Mutating an antibody Fv against a DUF424 family protein

The target is a DUF424 family protein from Thermoplasmata: MSGTFYFKEHKHPKETLFAICDSEILGETFRDGDIRITVEESFYGGDLIEEVDLRSVIGSFTIINIVGNRAVDLAIEEGIIDPECVIVIGGVKHAQAVTL

The starting Fv is: VH: DVQLQESGPSLVKPSQTLSLTCSVTGDSVRLRGWSWIRKFPGNRLEYMGYVDLDGITYYNPSLKSRISITRDTSKNQYYLDLNSVTTEDTATYYCANRNLLYWGQGTLVTVSA VL: DIVLTQSPATLSVTPGNSVSLSCRASQSVSDYLHWYQQKSHESPRLLIKFATTLESGIPSRFSGSGSGTDFTLSINSVETEDFGMYFCQQFLSNPHTFGGGTKLEIK

Here is the predicted structure of the unmutated complex.
Amino acid sequence: MSGTFYFKEHKHPKETLFAICDSEILGETFRDGDIRITVEESFYGGDLIEEVDLRSVIGSFTIINIVGNRAVDLAIEEGIIDPECVIVIGGVKHAQAVTL
Amino acid sequence: DVQLQESGPSLVKPSQTLSLTCSVTGDSVRLRGWSWIRKFPGNRLEYMGYVDLDGITYYNPSLKSRISITRDTSKNQYYLDLNSVTTEDTATYYCANRNLLYWGQGTLVTVSA
Amino acid sequence: DIVLTQSPATLSVTPGNSVSLSCRASQSVSDYLHWYQQKSHESPRLLIKFATTLESGIPSRFSGSGSGTDFTLSINSVETEDFGMYFCQQFLSNPHTFGGGTKLEIK
Repeated sequence: MSGTFYFKEHKHPKETLFAICDSEILGETFRDGDIRITVEESFYGGDLIEEVDLRSVIGSFTIINIVGNRAVDLAIEEGIIDPECVIVIGGVKHAQAVTL
Repeated sequence: DVQLQESGPSLVKPSQTLSLTCSVTGDSVRLRGWSWIRKFPGNRLEYMGYVDLDGITYYNPSLKSRISITRDTSKNQYYLDLNSVTTEDTATYYCANRNLLYWGQGTLVTVSA
Repeated sequence: DIVLTQSPATLSVTPGNSVSLSCRASQSVSDYLHWYQQKSHESPRLLIKFATTLESGIPSRFSGSGSGTDFTLSINSVETEDFGMYFCQQFLSNPHTFGGGTKLEIK
């Protein structure tokens, strides 16, 4: 259960965007004072996938947007995200990366 | 089942360039970041640098003038070049993924006249 | 560079007893710290990732705790296969750095 994620691919003519979140946080809102993030189903609510499958595909993006402590840490493990670029809101990690 | 295998010379003369190859199986070099680390006699470990999935590199400032990390995605390999070596570069050299979750076996390189 | 100071440098223990190894960072690294074991003539083996998360396939007698600047690796009921070197490594900031290691040896 803790090894599952939502994975949604948003294809555009020049870009492949991956939207990823921990499976347990879809639809939730996290806050630090007046700053908040909502894990919108329309953006992150894709296929439910296992960790091993996510590791195999995660590097094939042009834009990646990740919410969740497990998902962000996995992306760091795979060398996709620098820890210095991680934002934490309400105890939840968020990160983005772009490839050329 | 990712496997990393270092290859290259075990003996290099001072002032020459140390060149090593890391062959990767079970993963694509293009899709990840990859690093080189070395372990000196006396068990001190040093992170040398990495190449990311865009081919952009980071080099430890202690080595930046001497180090080059490159890759060949068609061969699924990446490389270390360390120029102008001295006996102080004698170490076991490891390839690893960028965040060091898995490592190759290591290869001892001795720099000696 | 972020300096990681490991203590003690050598820890002698009788199998069956429990131990704790310390790693202290010169500035906060949040939870961006890994622990490795390295036995003679082997490559480093990841034990604990992100300070507290046990790597798959590592025995549950290993655990990690701490965040920020003070980190601990604990081994409950040390077994003979646990003897060797233990390193901490921070990956918040480049260059990534390692501690000087703790040698765990039989008493």

Residues are numbered sequentially along each chain, not by an antibody scheme. All structures here are modelled, and every effect on binding comes from a computed interface score rather than an experiment.

The site centers on a target helix where Ile76 lies among three acids, Asp73, Glu77 and Glu78, and continues through Gly79 and Asp82 to Pro83. The VL loops and CDR-H3 gather around this stretch. CDR-H1 meets target Arg55, Gly59 and Glu78, while CDR-H2 reaches target Phe61, Ile80 and Thr99. Each mutant is built on the incumbent, the best design so far, and compared with it.

VL F50N, in CDR-L2, is strongly disfavored by the calculation. The phenylalanine lies across target Asp73, Ile76 and Glu77, and with asparagine the complex cannot be modelled reliably. There are no new contacts to interpret, but a small amide probably cannot cover the helix as the ring does. The starting design remains the incumbent.

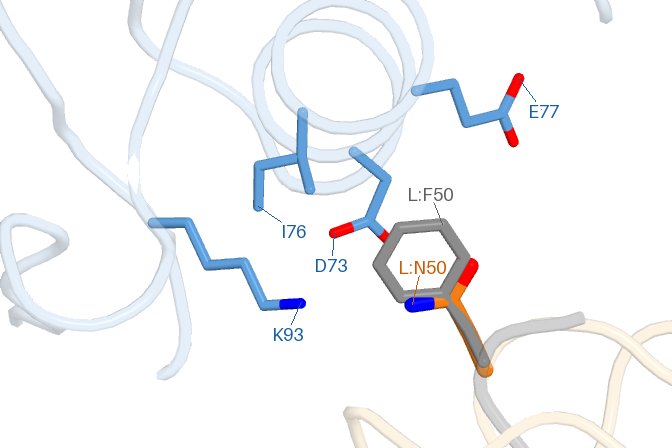
VL F50N, with the old side chain in gray, the new one in orange, and target Asp73, Ile76, Glu77 and Lys93 in blue. In every panel, a dashed line is a polar contact in that particular model; the text goes by what most predictions agree on, which may be fewer bonds.

VH D54N together with VL T53K is predicted to strengthen binding. In CDR-H2, Asp54 only rests against target Thr99; asparagine keeps that contact and adds hydrogen bonds to the backbone of target Val98 and Leu100, its amide offering a donor that a carboxylate lacks. In CDR-L2, Thr53 has no persistent partner, whereas the longer, positive lysine forms a salt bridge with target Asp73. Elsewhere, VH Asn99 loses its hydrogen bond to the target Ile76 backbone, and VL Leu92 leaves target Pro83. Either mutation could be responsible for the gain, and both are carried forward.

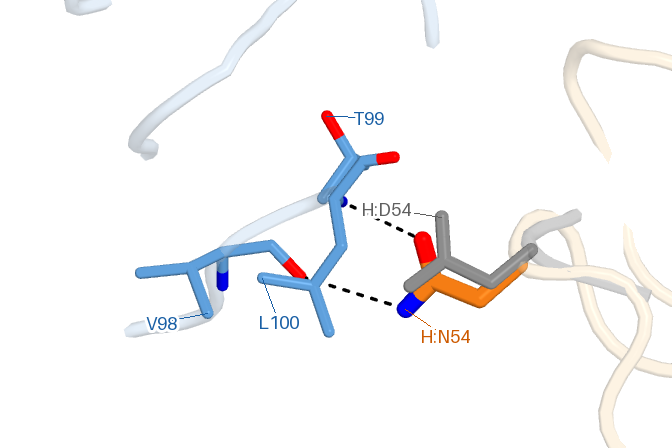
VH D54N beside target Val98, Thr99 and Leu100.

VH N99V, in CDR-H3, gives a better predicted binder and joins the incumbent. Both side chains sit against target Ile76 and Glu77. Since the asparagine no longer makes its hydrogen bond, a nonpolar valine is plausibly the better neighbor for the isoleucine. VL Tyr32 also gains a hydrogen bond to target Lys93, and VL Leu92 returns to target Pro83.

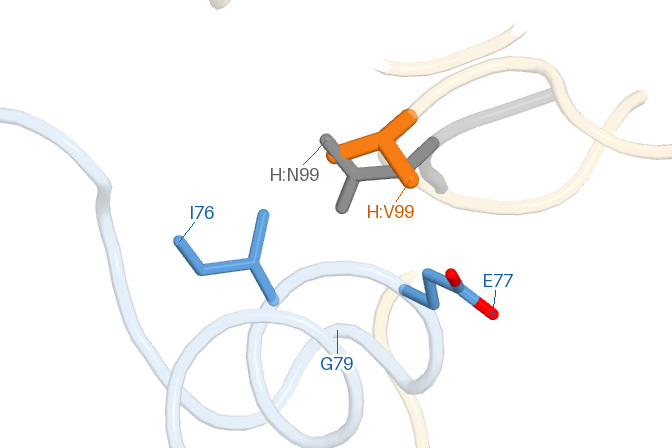
VH N99V with target Ile76, Glu77 and Gly79.

The adjacent mutation, VH L100V, is superior by the score and is kept. Neither leucine nor valine touches the target consistently, so the contacts do not explain the gain. An indirect effect on the shape of CDR-H3 is possible.

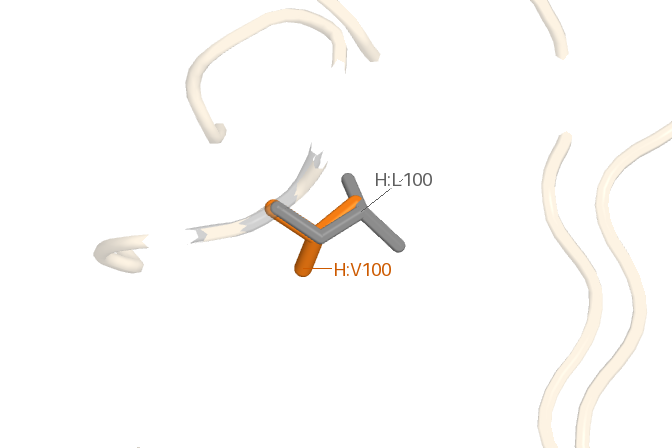
VH L100V, with no target residue near enough to draw.

VH R98Y, also in CDR-H3, is predicted to weaken binding greatly. The arginine lies against target Gly79, hydrogen bonds to its backbone and forms a salt bridge with target Asp82. Tyrosine contacts target Gly79 and Pro83 but makes neither polar interaction, and the ring's packing apparently cannot compensate. Arginine stays.

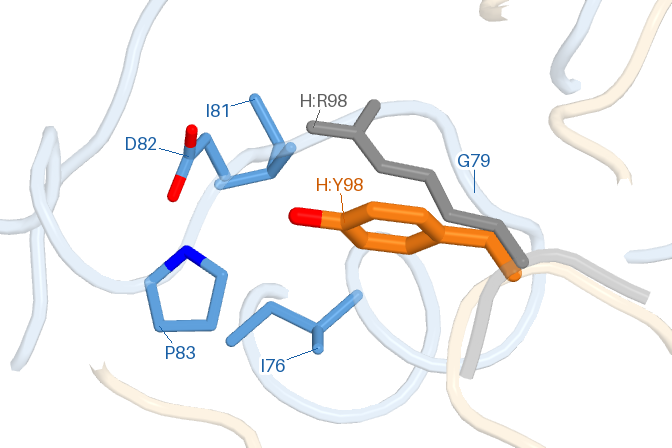
VH R98Y with target Ile76, Gly79, Ile81, Asp82 and Pro83.

With VL F50E, the Fv is a far poorer predicted binder. Of the ring's contacts with target Asp73, Ile76 and Glu77, glutamate preserves only the packing against Glu77, and it brings negative charge close to both acids. Repulsion probably compounds the loss of a broad nonpolar surface, which asparagine could not supply either.

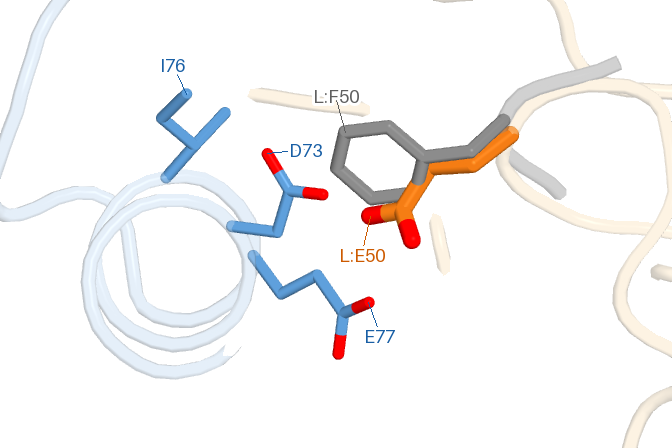
VL F50E against target Asp73, Ile76 and Glu77.

The calculation strongly disfavors VH R98N. The short asparagine only grazes target Gly79, giving up arginine's backbone hydrogen bond there and its salt bridge to target Asp82. Polarity without length or charge seems insufficient.

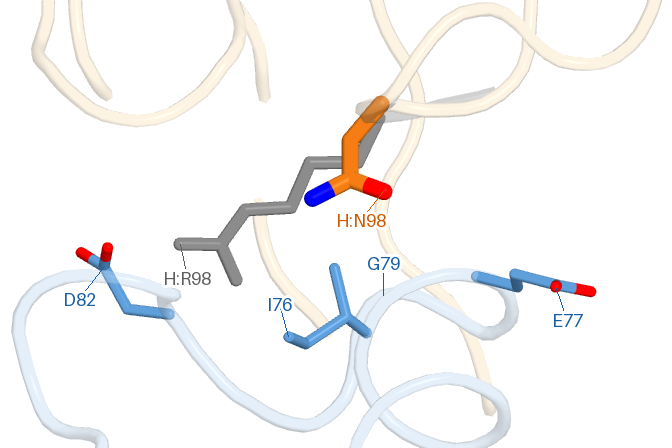
VH R98N with target Ile76, Glu77, Gly79 and Asp82.

The double mutant VH V99N with VL N94D is much inferior by the score. VH Asn99 trades valine's packing against target Ile76 and Glu77 for a hydrogen bond to the Ile76 backbone, and VH Arg98 loses its hold on target Gly79. In CDR-L3, Asn94 only skims target Asp82 and Glu84, while aspartate puts a like charge near Asp82. Undoing an earlier gain and adding repulsion may both contribute, but this mutant cannot separate them. Neither mutation is kept.

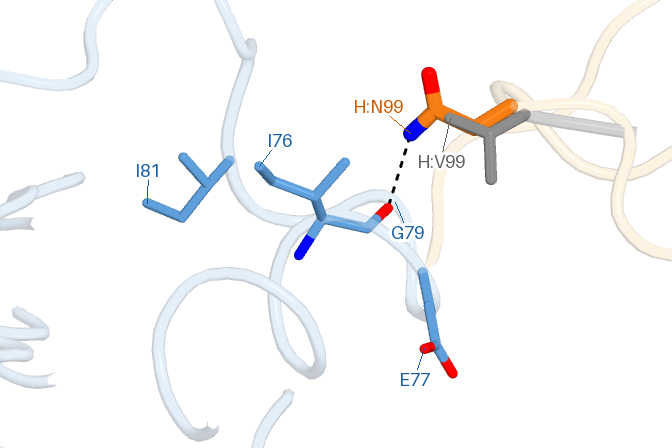
VH V99N with target Ile76, Glu77, Gly79 and Ile81.

VH R32K paired with VL E55H is predicted to diminish binding. In CDR-H1, Arg32 lies along target Glu78, forms a salt bridge with it and hydrogen bonds to the target Arg55 backbone. Lysine retains the Glu78 interactions but loses the hydrogen bond. VL position 55, in CDR-L2, has no lasting target contact with either side chain. The missing bond is a plausible cause, although an indirect effect of the histidine cannot be excluded.

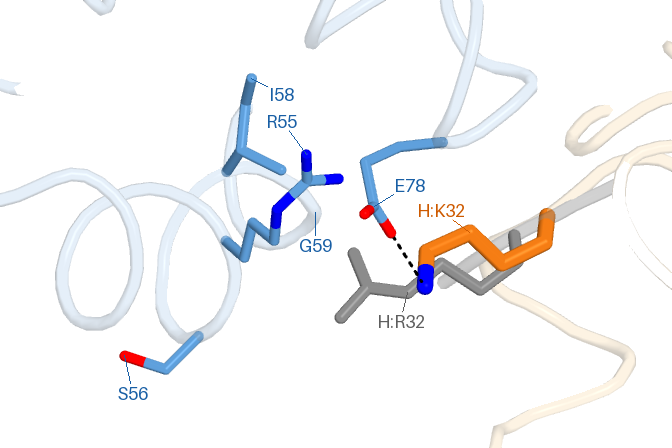
VH R32K among target Arg55, Ser56, Ile58, Gly59 and Glu78.

VL F91R, in CDR-L3, makes a much poorer predicted binder. The phenylalanine leans on target Ile76, whereas the arginine mutant yields no dependable model of the complex. A charged group is presumably ill suited to this nonpolar contact.

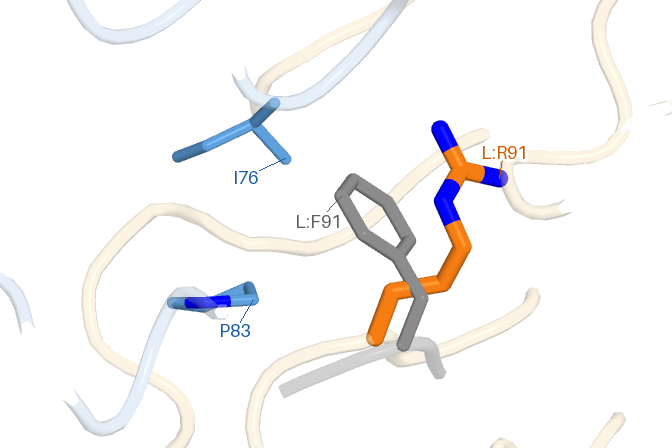
VL F91R near target Ile76 and Pro83.

VH R32L is heavily disfavored by the calculation. Arginine's links to target Arg55 and Glu78 disappear, and in the altered pose leucine lies along target Gly79 through Asp82, with a hydrogen bond between its backbone and that of Gly79. VH Leu53 loses target Phe61, and VH Asn54 loses target Thr99. The new contacts seem not to repay these losses, even though VH Asp27 is no longer near the like charge of target Glu78.

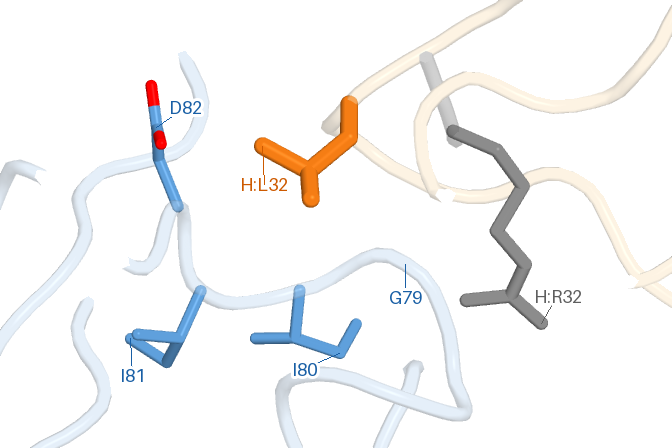
VH R32L, with the old binder laid onto the new pose, beside target Gly79, Ile80, Ile81 and Asp82.

By the score, VH L31I in CDR-H1 is inferior to the incumbent. Both isomers rest on target Gly59, so the contacts offer no explanation. Branching nearer the backbone may simply fit less well.

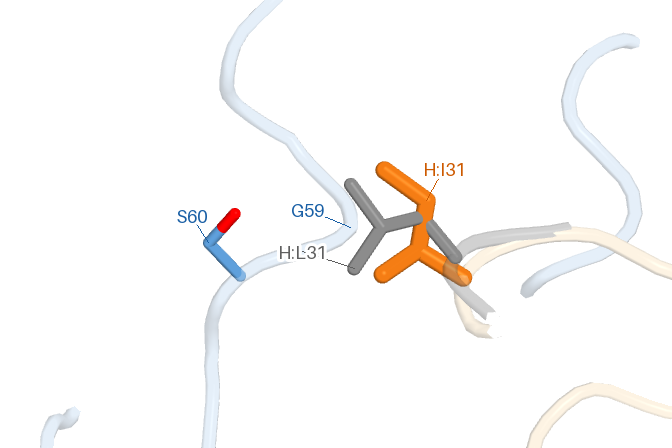
VH L31I next to target Gly59 and Ser60.

VH G33A, in the same loop, leaves predicted binding essentially unchanged. Glycine just brushes target Glu78 and Gly79; alanine settles against Gly79, while VH Arg98 loses its hydrogen bond to that residue. The two effects may cancel, and the incumbent keeps glycine.

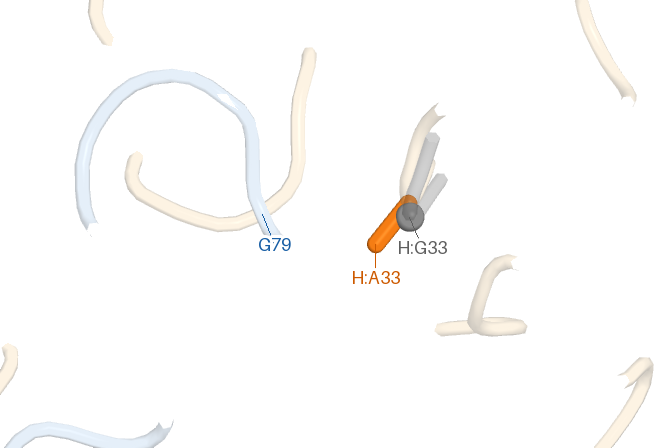
VH G33A beside target Gly79.

VH R98L is predicted to weaken binding. Leucine scarcely reaches target Gly79 and makes neither the hydrogen bond to it nor the salt bridge to target Asp82. That bridge is missing from all three replacements at this position, which suggests it matters, though the contacts do not show why leucine costs less than tyrosine or asparagine.

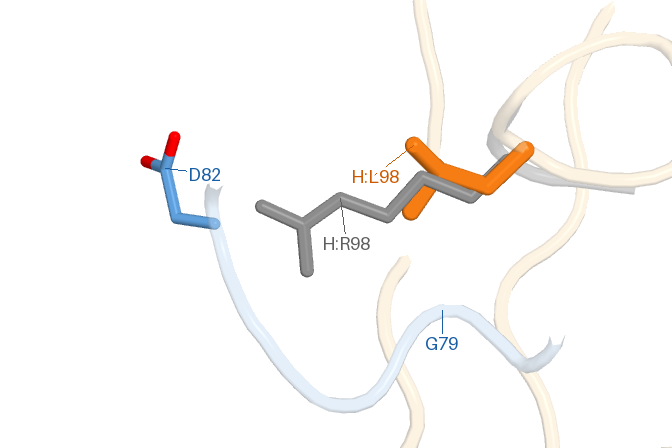
VH R98L with target Gly79 and Asp82.

VL N94E is disfavored by the calculation. A neutral side chain at the edge of target Asp82 and Glu84 becomes a carboxylate close to Asp82. Repulsion is the likely reason, and it suggests that aspartate here may also have hurt the earlier double mutant.

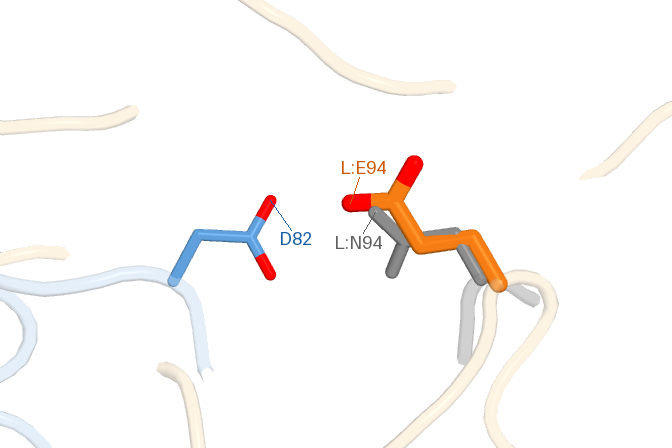
VL N94E near target Asp82.

VL F91T is predicted to diminish binding sharply. Threonine loses the ring's contact with target Ile76 and only glances off target Pro83. The VH contacts rearrange as well: Gly33 gains a backbone hydrogen bond to target Gly79 as Arg98 loses its own, Val99 moves from target Glu77 to Pro83, and Val100 replaces Leu101 against target Glu77. Taken with the arginine mutant, this suggests that the ring helps seat the Fv on the helix.

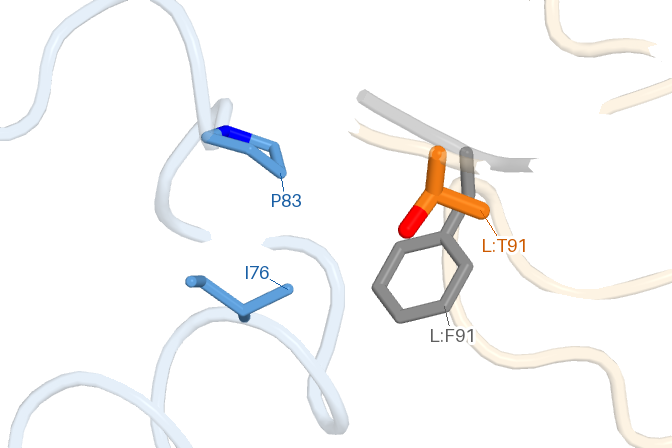
VL F91T with target Ile76 and Pro83.

The best design overall carries VH D54N, N99V and L100V with VL T53K. It is a far better predicted binder than the start, and its interface is modelled with confidence.

Its sequence is: VH: DVQLQESGPSLVKPSQTLSLTCSVTGDSVRLRGWSWIRKFPGNRLEYMGYVDLNGITYYNPSLKSRISITRDTSKNQYYLDLNSVTTEDTATYYCANRVVLYWGQGTLVTVSA VL: DIVLTQSPATLSVTPGNSVSLSCRASQSVSDYLHWYQQKSHESPRLLIKFATKLESGIPSRFSGSGSGTDFTLSINSVETEDFGMYFCQQFLSNPHTFGGGTKLEIK

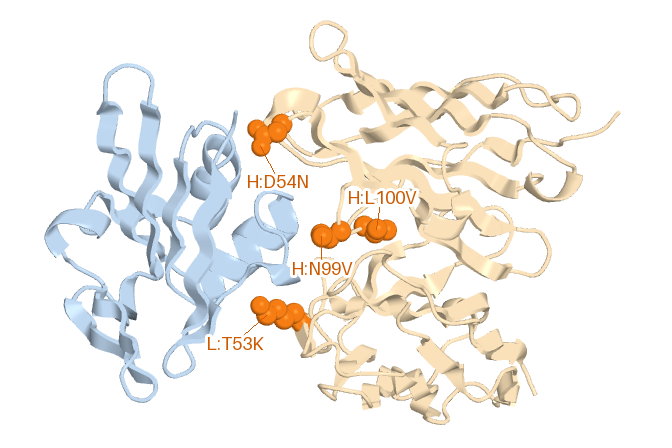
The final complex, with the target in pale blue, the Fv in pale orange, and side chains that differ from the start as orange spheres.

The predictions favor a binder that covers target Ile76 with nonpolar side chains and meets the surrounding acids with positive charge. The cover comes from aromatic rings at VL 50 and 91 and valine at VH 99. Arginine is preferred at VH 98 and 32, where it can pair with target Asp82 and Glu78, respectively, while also bonding to the target backbone. Lysine at VL 53, facing target Asp73, and asparagine at VH 54, facing the target's C-terminal backbone, are favored as a pair. Leucine at VH 31 and valine at VH 100 are preferred for reasons the contacts leave open. The predictions argue against replacing either ring with a small polar or charged side chain, exchanging either arginine for a neutral residue, or placing an acid at VL 50 or 94 beside the target's carboxylates.